The surface that the nanobody covers on its target, a glutaredoxin family protein from Burkholderiaceae, is assembled from helices, strands and the loops between them. It combines aliphatic side chains with a loop tryptophan and several charged residues, most of them acidic.

The target sequence is: MKNAAAAAAPLLTLYSRAWCHLCEEMLTELEPLVRAFGARVEVVDVDADPALVECYDELVPVLVYEGVELSRYRLDAERVRAALATRAA

The starting nanobody (VHH) is: QVQLVESGGGSVQAGGSLRLSCAASGSIDGILGMGWYRQAPGKQRELVAAITTYGRTYYADFVKGRFTISRDNAKNTVYLQMNSLKPEDTAVYYCKAVQLVRLGFPRFPNYWGQGTQVTVSS

Co-folded model of the target and the binder:
Amino acid sequence: MKNAAAAAAPLLTLYSRAWCHLCEEMLTELEPLVRAFGARVEVVDVDADPALVECYDELVPVLVYEGVELSRYRLDAERVRAALATRAA
Amino acid sequence: QVQLVESGGGSVQAGGSLRLSCAASGSIDGILGMGWYRQAPGKQRELVAAITTYGRTYYADFVKGRFTISRDNAKNTVYLQMNSLKPEDTAVYYCKAVQLVRLGFPRFPNYWGQGTQVTVSS
Repeated sequence: MKNAAAAAAPLLTLYSRAWCHLCEEMLTELEPLVRAFGARVEVVDVDADPALVECYDELVPVLVYEGVELSRYRLDAERVRAALATRAA
Repeated sequence: QVQLVESGGGSVQAGGSLRLSCAASGSIDGILGMGWYRQAPGKQRELVAAITTYGRTYYADFVKGRFTISRDNAKNTVYLQMNSLKPEDTAVYYCKAVQLVRLGFPRFPNYWGQGTQVTVSS
């Protein structure tokens, strides 16, 4: 049997950097949403890749889900909840 | 399982210098950087300086060019060179290692050293 539901746990990508207070705040605010939807967050350190620095230097944090930006600077919890609820439906 | 070993604290006269060291060992994968915080009696712990694995540095405004953070990648050690010390720099200085946090996975804690006392007398 194909196990698409188990393999399909939502994965959000957070473009971030160390010593970024807005990034820390967004991760903290994401925690209850991640828990409620069984989602995961992959944190990408933009400073590890010059191309990411060029794209995101003053834009972090940026939260992306399935190629779509859901939030930047501050969490848009309603938009994240809607995106995750749509997938769960 | 990251251990942070601090050294270099002590007492100096105002205008003097100290160099703090913090060596990291153990499972150091996932560490994004290391930094120094300080806490004076009755005050909240505050960032002093930090350096990322890729060399980006951060300094608190009160440092005003008096302190320099550096990293020896071969030794997994960061240093804080503190010059032109003032009595208001008196505090316990803590080393912190900042680790990648991945939500929905087992959480990895950030690591703190035990602290080293810096005392600057008039």

Residues are numbered sequentially along each chain, not by an antibody scheme. Every structure and outcome described here is a computed prediction, untested by experiment. Each round compares a mutant with the incumbent, the best design up to that point. Initially this is the starting nanobody, which cannot be placed on the target with confidence.

The first round makes p.Gly35Asn in the binder's CDR1, giving a polar side chain to a glycine with no assignable contacts. Checked in silico, the mutation looks like a downgrade. The mutant's placement is also uncertain, so no contact explains the result, and Gly35 stays.

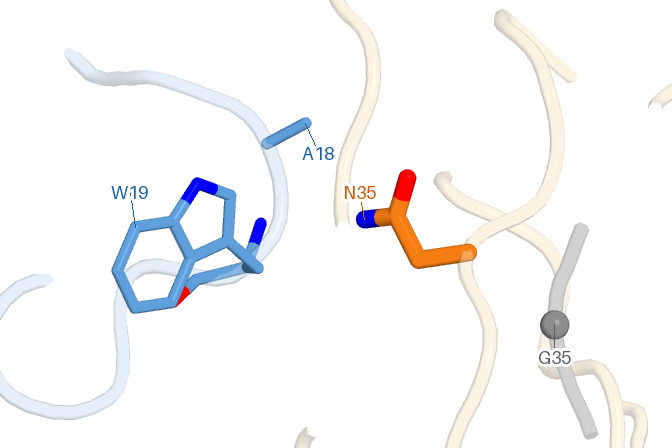
The site of p.Gly35Asn, with the old residue in gray, the new side chain in orange and target residues Ala18 and Trp19 in blue. The close-ups each come from a single predicted structure, whose polar contacts are dashed; the description keeps to bonds found in a majority of the models.

In CDR2, p.Tyr54Trp exchanges a phenol, whose partners are undetermined, for a larger indole. The predicted binding verdict is unfavorable. No reliable complex emerges with tryptophan, leaving it open whether the added bulk or the missing hydroxyl matters.

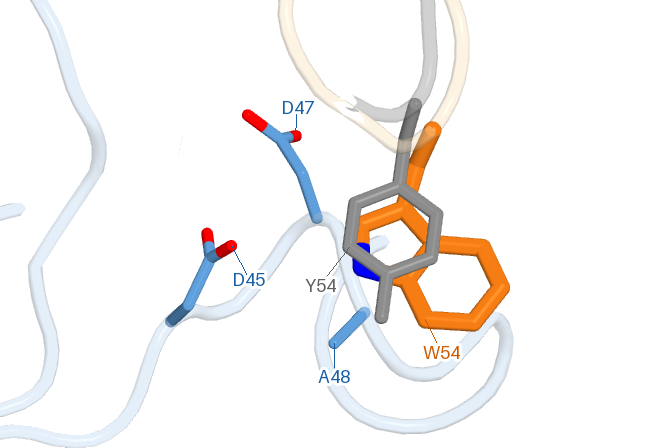
Binder mutation p.Tyr54Trp, shown with target Asp45, Asp47 and Ala48.

The third round, p.Val98Gly, removes a branched CDR3 side chain whose contacts cannot be read. The mutation is a predicted loss for binding. The mutant has no dependable pose either. Glycine may remove useful packing or loosen the base of the loop, but this is an inference from chemistry alone.

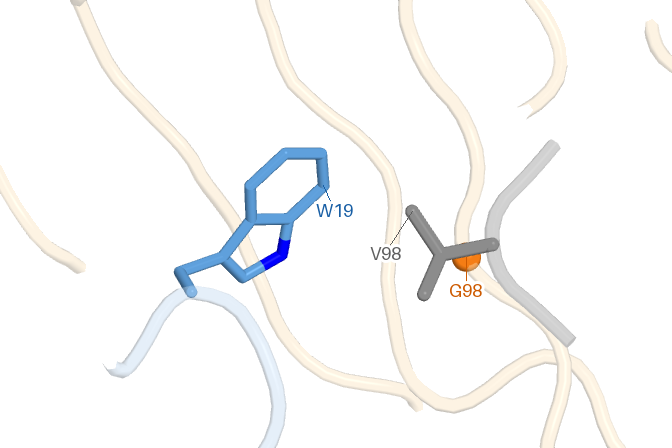
Binder mutation p.Val98Gly, shown with target Trp19.

Further along CDR3, p.Leu100Met replaces a leucine of unknown contacts with a more flexible hydrophobic residue of similar size. In silico, the exchange looks like a wash. The binder's orientation remains unresolved, and the incumbent keeps its leucine.

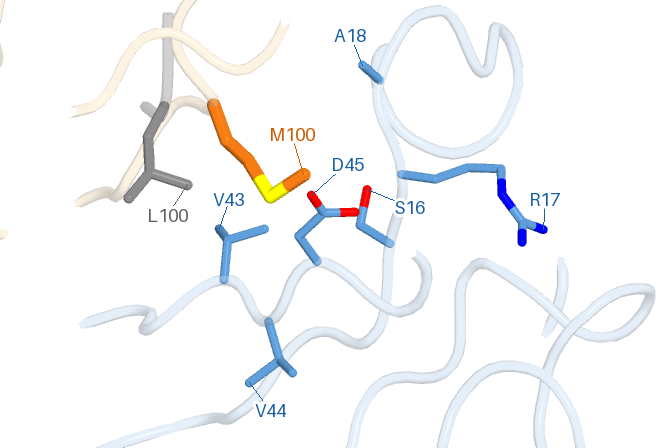
Binder mutation p.Leu100Met, shown with target Ser16, Arg17, Ala18, Val43, Val44 and Asp45.

The fifth round brings p.Tyr58His to CDR2, putting a smaller, more polar ring where the tyrosine has no established partner. The computed verdict on binding is unfavorable. Without a trustworthy complex for either design, the decline cannot be traced to an interaction.

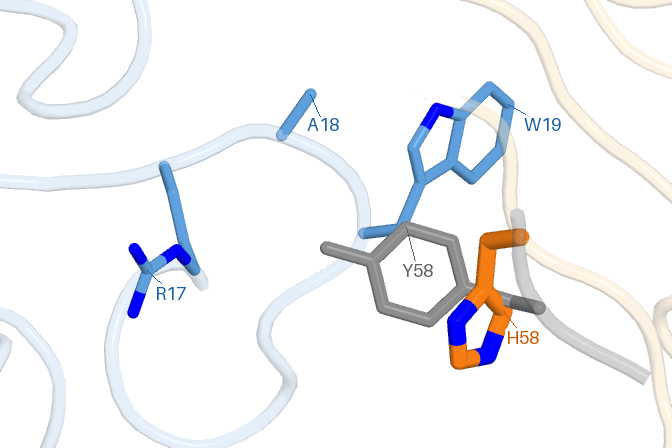
Binder mutation p.Tyr58His, shown with target Arg17, Ala18 and Trp19.

Back in CDR1, p.Gly35Leu adds a hydrophobic side chain to the glycine, whose relation to the target is still undefined. This is a modelled loss for binding, and the placement stays uncertain. Since polar asparagine and nonpolar leucine both fare worse than glycine, the position may have little room or may need glycine's backbone freedom.

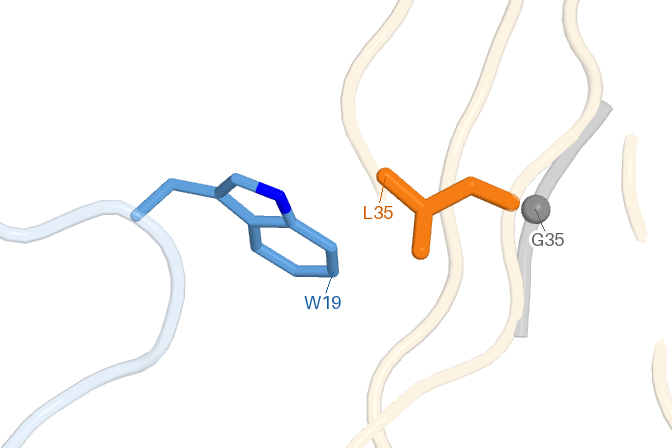
Binder mutation p.Gly35Leu with target Trp19, the old binder superimposed on the new pose.

The seventh round, p.Tyr58Phe, takes only the hydroxyl from the CDR2 tyrosine, again with no contacts to go on. Checked computationally, it looks like a downgrade. No convincing pose results, although the histidine and phenylalanine variants together suggest that the starting design prefers the intact phenol to these related rings.

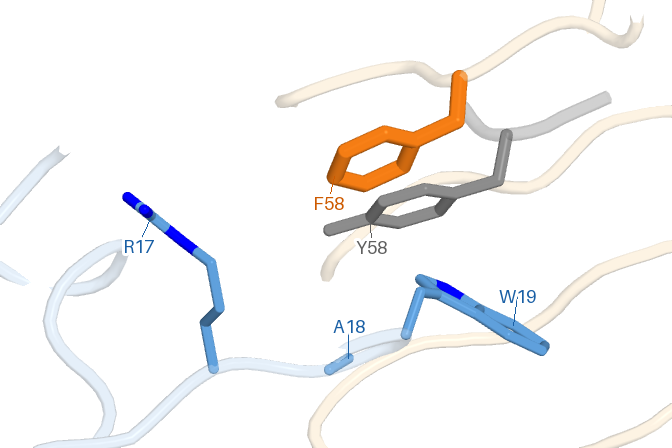
Binder mutation p.Tyr58Phe, shown with target Arg17, Ala18 and Trp19.

In CDR3, p.Leu103Thr replaces a leucine of undetermined contacts with a smaller, polar, beta-branched residue. The predicted binding verdict is favorable by a large margin, and the mutant becomes the incumbent. The complex is now defined well enough for its contacts to be read, yet Thr103 itself has no persistent contact with the target. The benefit is therefore presumably indirect. Threonine may favor a loop shape that presents its neighbors to the target, or removing a hydrophobic side chain may discourage competing arrangements. The contacts do not distinguish these possibilities.

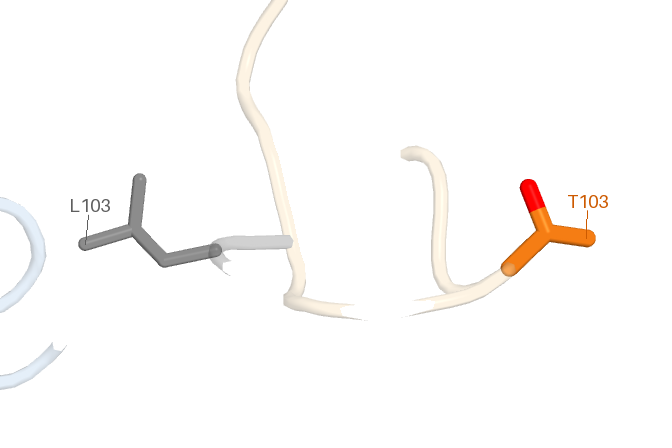
Binder mutation p.Leu103Thr, with the old binder superimposed on the new pose and no target residue near enough to draw.

The ninth round makes p.Phe105Val in CDR3, where the phenyl ring lies against the target's helical residues Leu27, Leu30, Glu31 and Val34 and its strand residue Val41. The mutation is a predicted loss for binding. Valine reaches only Glu31, and elsewhere binder Leu32 loses its packing against target Asp45. A short side chain probably cannot cover the hydrophobic patch between helix and strand as the ring does, and Phe105 is retained.

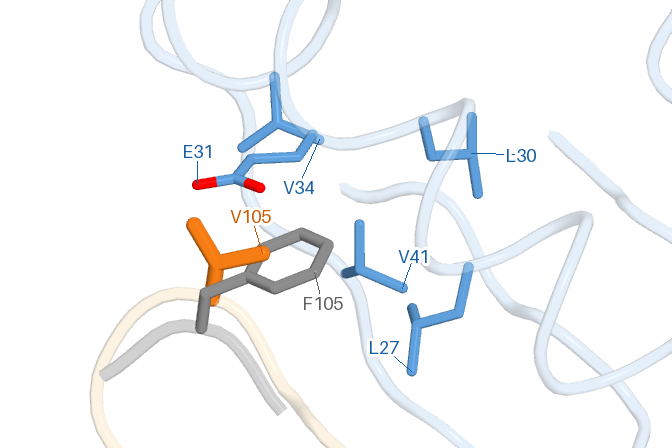
Binder mutation p.Phe105Val, shown with target Leu27, Leu30, Glu31, Val34 and Val41.

Next, p.Ile28Thr introduces a hydroxyl at a CDR1 position that makes no lasting contact with the target. In silico, it looks like a wash and is not adopted. Threonine likewise finds no partner, which is consistent with a position outside the interface where modest changes in polarity matter little.

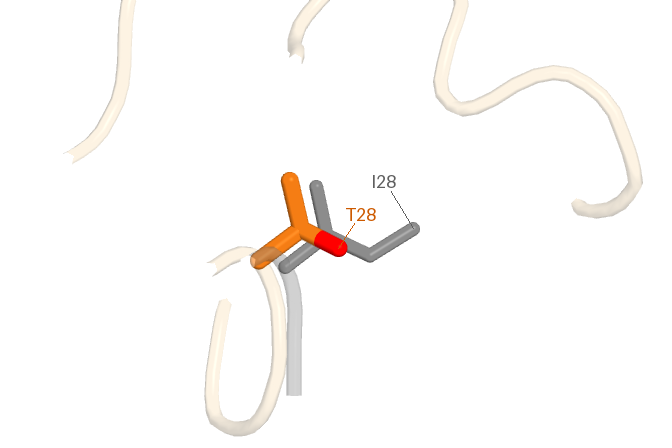
Binder mutation p.Ile28Thr, with no target residue close enough to be shown.

The eleventh round tests p.Tyr58Arg. In the incumbent, this CDR2 tyrosine hydrogen-bonds to the backbone of target Ala18 and rests against target Trp19. The computed binding verdict is neutral, so tyrosine stays. Arginine only grazes Trp19, while binder Val98 gains contact with Ala18, which may offset what is lost. Tyrosine thus appears replaceable here. Histidine and phenylalanine were tried before p.Leu103Thr, so their outcomes are not directly comparable with this one.

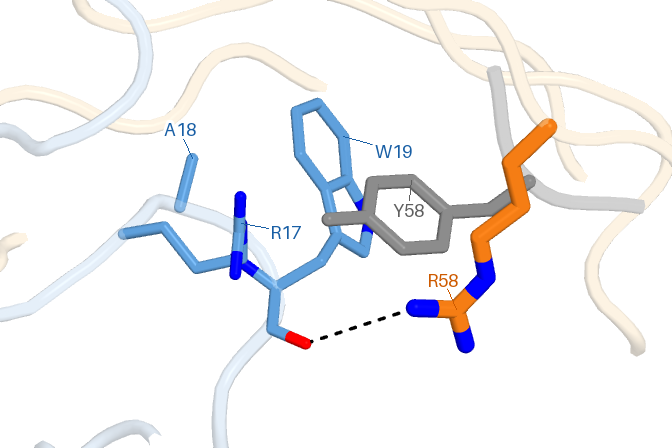
Binder mutation p.Tyr58Arg, shown with target Arg17, Ala18 and Trp19.

In CDR3, p.Val98Leu lengthens a side chain that sits against target Trp19. The mutation is predicted to be binding-neutral and is not carried forward. Leucine touches Ala18 as well as Trp19, but binder Leu32 no longer meets target Asp45. The extra carbon seems to redistribute packing without improving it overall.

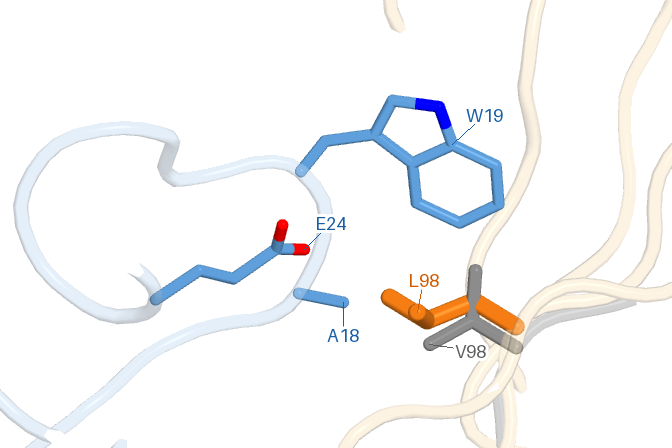
Binder mutation p.Val98Leu, shown with target Ala18, Trp19 and Glu24.

The thirteenth round, p.Leu100Phe, enlarges a CDR3 residue that contacts Val43 on a target strand. Checked in silico, it looks like a downgrade. Phenylalanine still meets Val43, but binder Arg102 loses its hydrogen bond to that residue's backbone. Binder Pro106 also parts from target Val41, and binder Leu32 from target Asp45. The rigid ring plausibly pushes the loop off the strand, a reading compatible with the earlier tolerance of flexible, leucine-sized methionine.

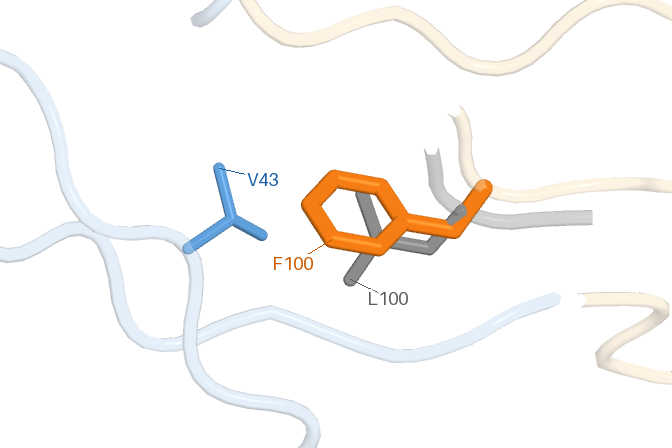
Binder mutation p.Leu100Phe, shown with target Val43.

Near the end of CDR3, p.Asn110His replaces an asparagine that has no stable partner on the target. The predicted binding verdict is favorable, and the new incumbent carries His110 together with Thr103. Histidine forms a hydrogen bond to Glu24 on a target helix. Its imidazole extends a little farther than the asparagine amide, probably bringing a donor within reach of the acidic residue.

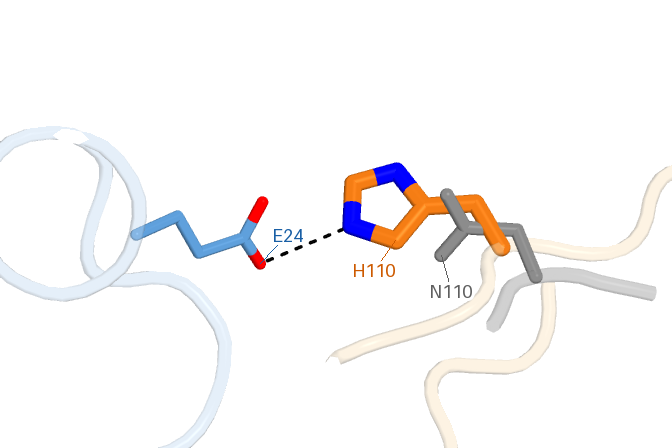
Binder mutation p.Asn110His, shown with target Glu24.

The fifteenth round, p.Ile51Leu, moves the branch point of a CDR2 side chain that only brushes target Trp19. The change is modelled as binding-neutral, and isoleucine remains. Leucine makes no consistent contact with the target, suggesting that the original light touch contributes little.

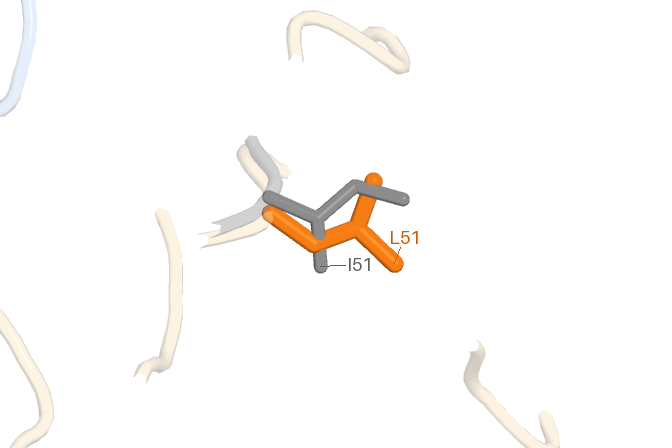
Binder mutation p.Ile51Leu, with no target residue near enough to appear.

With p.Val98Phe, an aromatic ring replaces the CDR3 valine that leans on target Trp19. In silico, this looks like a downgrade. Phenylalanine contacts Ala18 and Trp19, just as leucine does without penalty, so the identity of its partners does not explain the loss. The ring may be too bulky or too rigid for the available space.

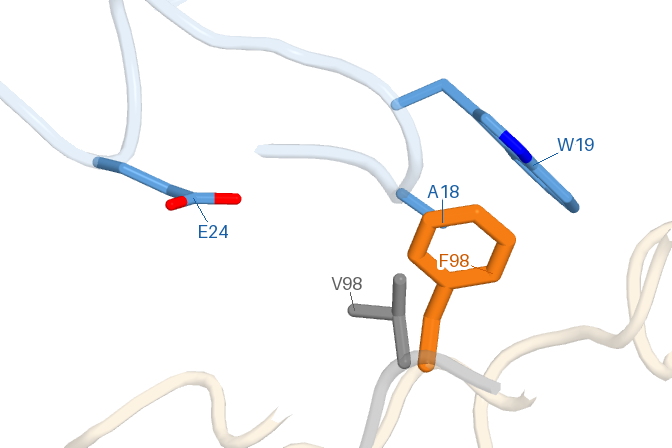
Binder mutation p.Val98Phe, shown with target Ala18, Trp19 and Glu24.

The seventeenth round repeats p.Val98Leu, now alongside His110, with the valine still against target Trp19. The computed binding verdict is neutral, and valine is kept. Leucine again adds Ala18 to the Trp19 contact, while this time binder Phe108 loses touch with target Val43. Taken with the glycine and phenylalanine results, this suggests a preference for a medium-sized aliphatic residue.

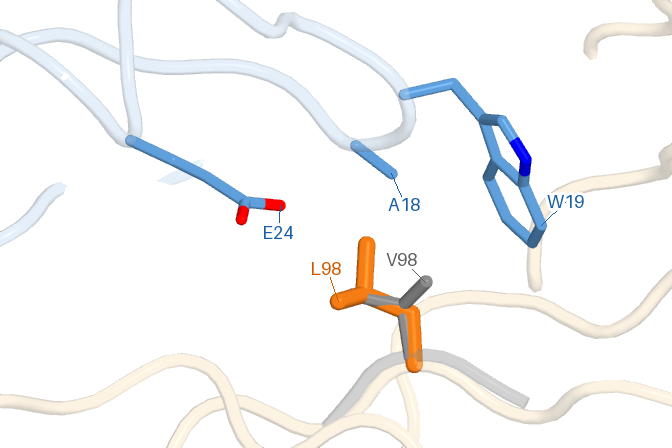
Binder mutation p.Val98Leu, drawn with Ala18, Trp19 and Glu24 of the target.

In CDR3, p.Arg107Lys changes the basic group of a residue that forms a salt bridge with target Glu31. The mutation is predicted to be binding-neutral, so arginine stays. Lysine makes only glancing contact with target Leu27 and Glu31. The bridge may be worth little, as is common for ion pairs that compete with water, or a nearby positive charge may suffice.

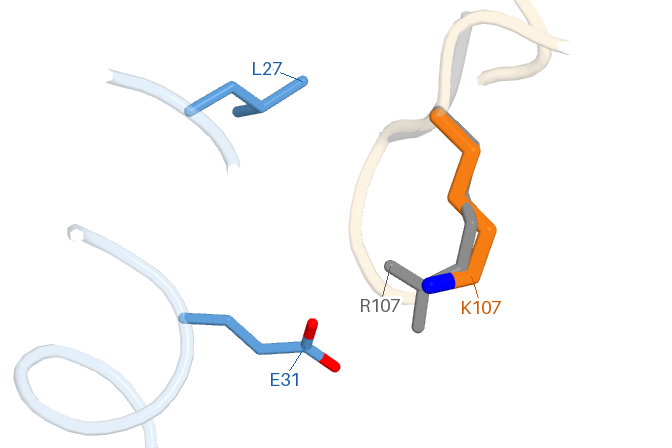
Binder mutation p.Arg107Lys, shown with target Leu27 and Glu31.

The best design overall carries p.Leu103Thr and p.Asn110His. It is predicted to bind far better than the starting nanobody, and its interface is modelled with confidence.

Its sequence is: QVQLVESGGGSVQAGGSLRLSCAASGSIDGILGMGWYRQAPGKQRELVAAITTYGRTYYADFVKGRFTISRDNAKNTVYLQMNSLKPEDTAVYYCKAVQLVRTGFPRFPHYWGQGTQVTVSS

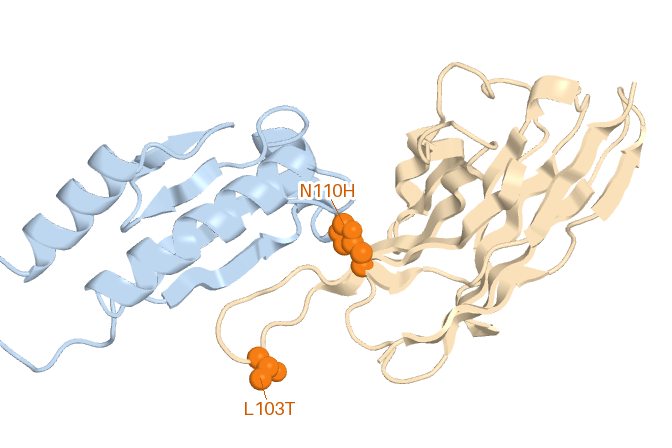
The whole final complex, with the target in pale blue, the binder in pale orange and the side chains changed by p.Leu103Thr and p.Asn110His as orange spheres.

Against this target, the predictions favor a CDR3 that lays hydrophobic side chains across the junction of helix and strand. Binder Phe105 covers target Leu27, Leu30, Glu31, Val34 and Val41, and binder Pro106 and Phe108 extend that cover to target Val43. A leucine-sized residue at binder position 100 appears to let Arg102 reach the backbone of Val43. Around this core, the predictions favor histidine at binder position 110 as a hydrogen-bonding partner for target Glu24, and accept arginine or lysine at 107. They strongly prefer threonine to leucine at 103, even though the threonine has no steady partner.

The other modelled anchor is target Trp19, which lies against binder Ala50, Tyr58 and Val98 and hydrogen-bonds to framework Tyr37. Valine or leucine suits position 98. Binder Leu32 meets target Ala18, binder Tyr54 rests on target Asp47 and Ala48, and binder Arg56 forms salt bridges with target Asp47 and Asp57 despite the like charge of target Arg17 nearby. No round establishes how much these surrounding contacts contribute.

The predictions disfavor shrinking binder Phe105 to valine and placing phenylalanine at 98 or 100. With less structural support, from the uncertainly placed starting design, they also disfavor glycine at 98, added side chains at 35, tryptophan at 54, and histidine or phenylalanine at 58. Above all, they favor side chains sized to their sites, with a large ring on the hydrophobic patch and moderate aliphatic residues at binder positions 98 and 100.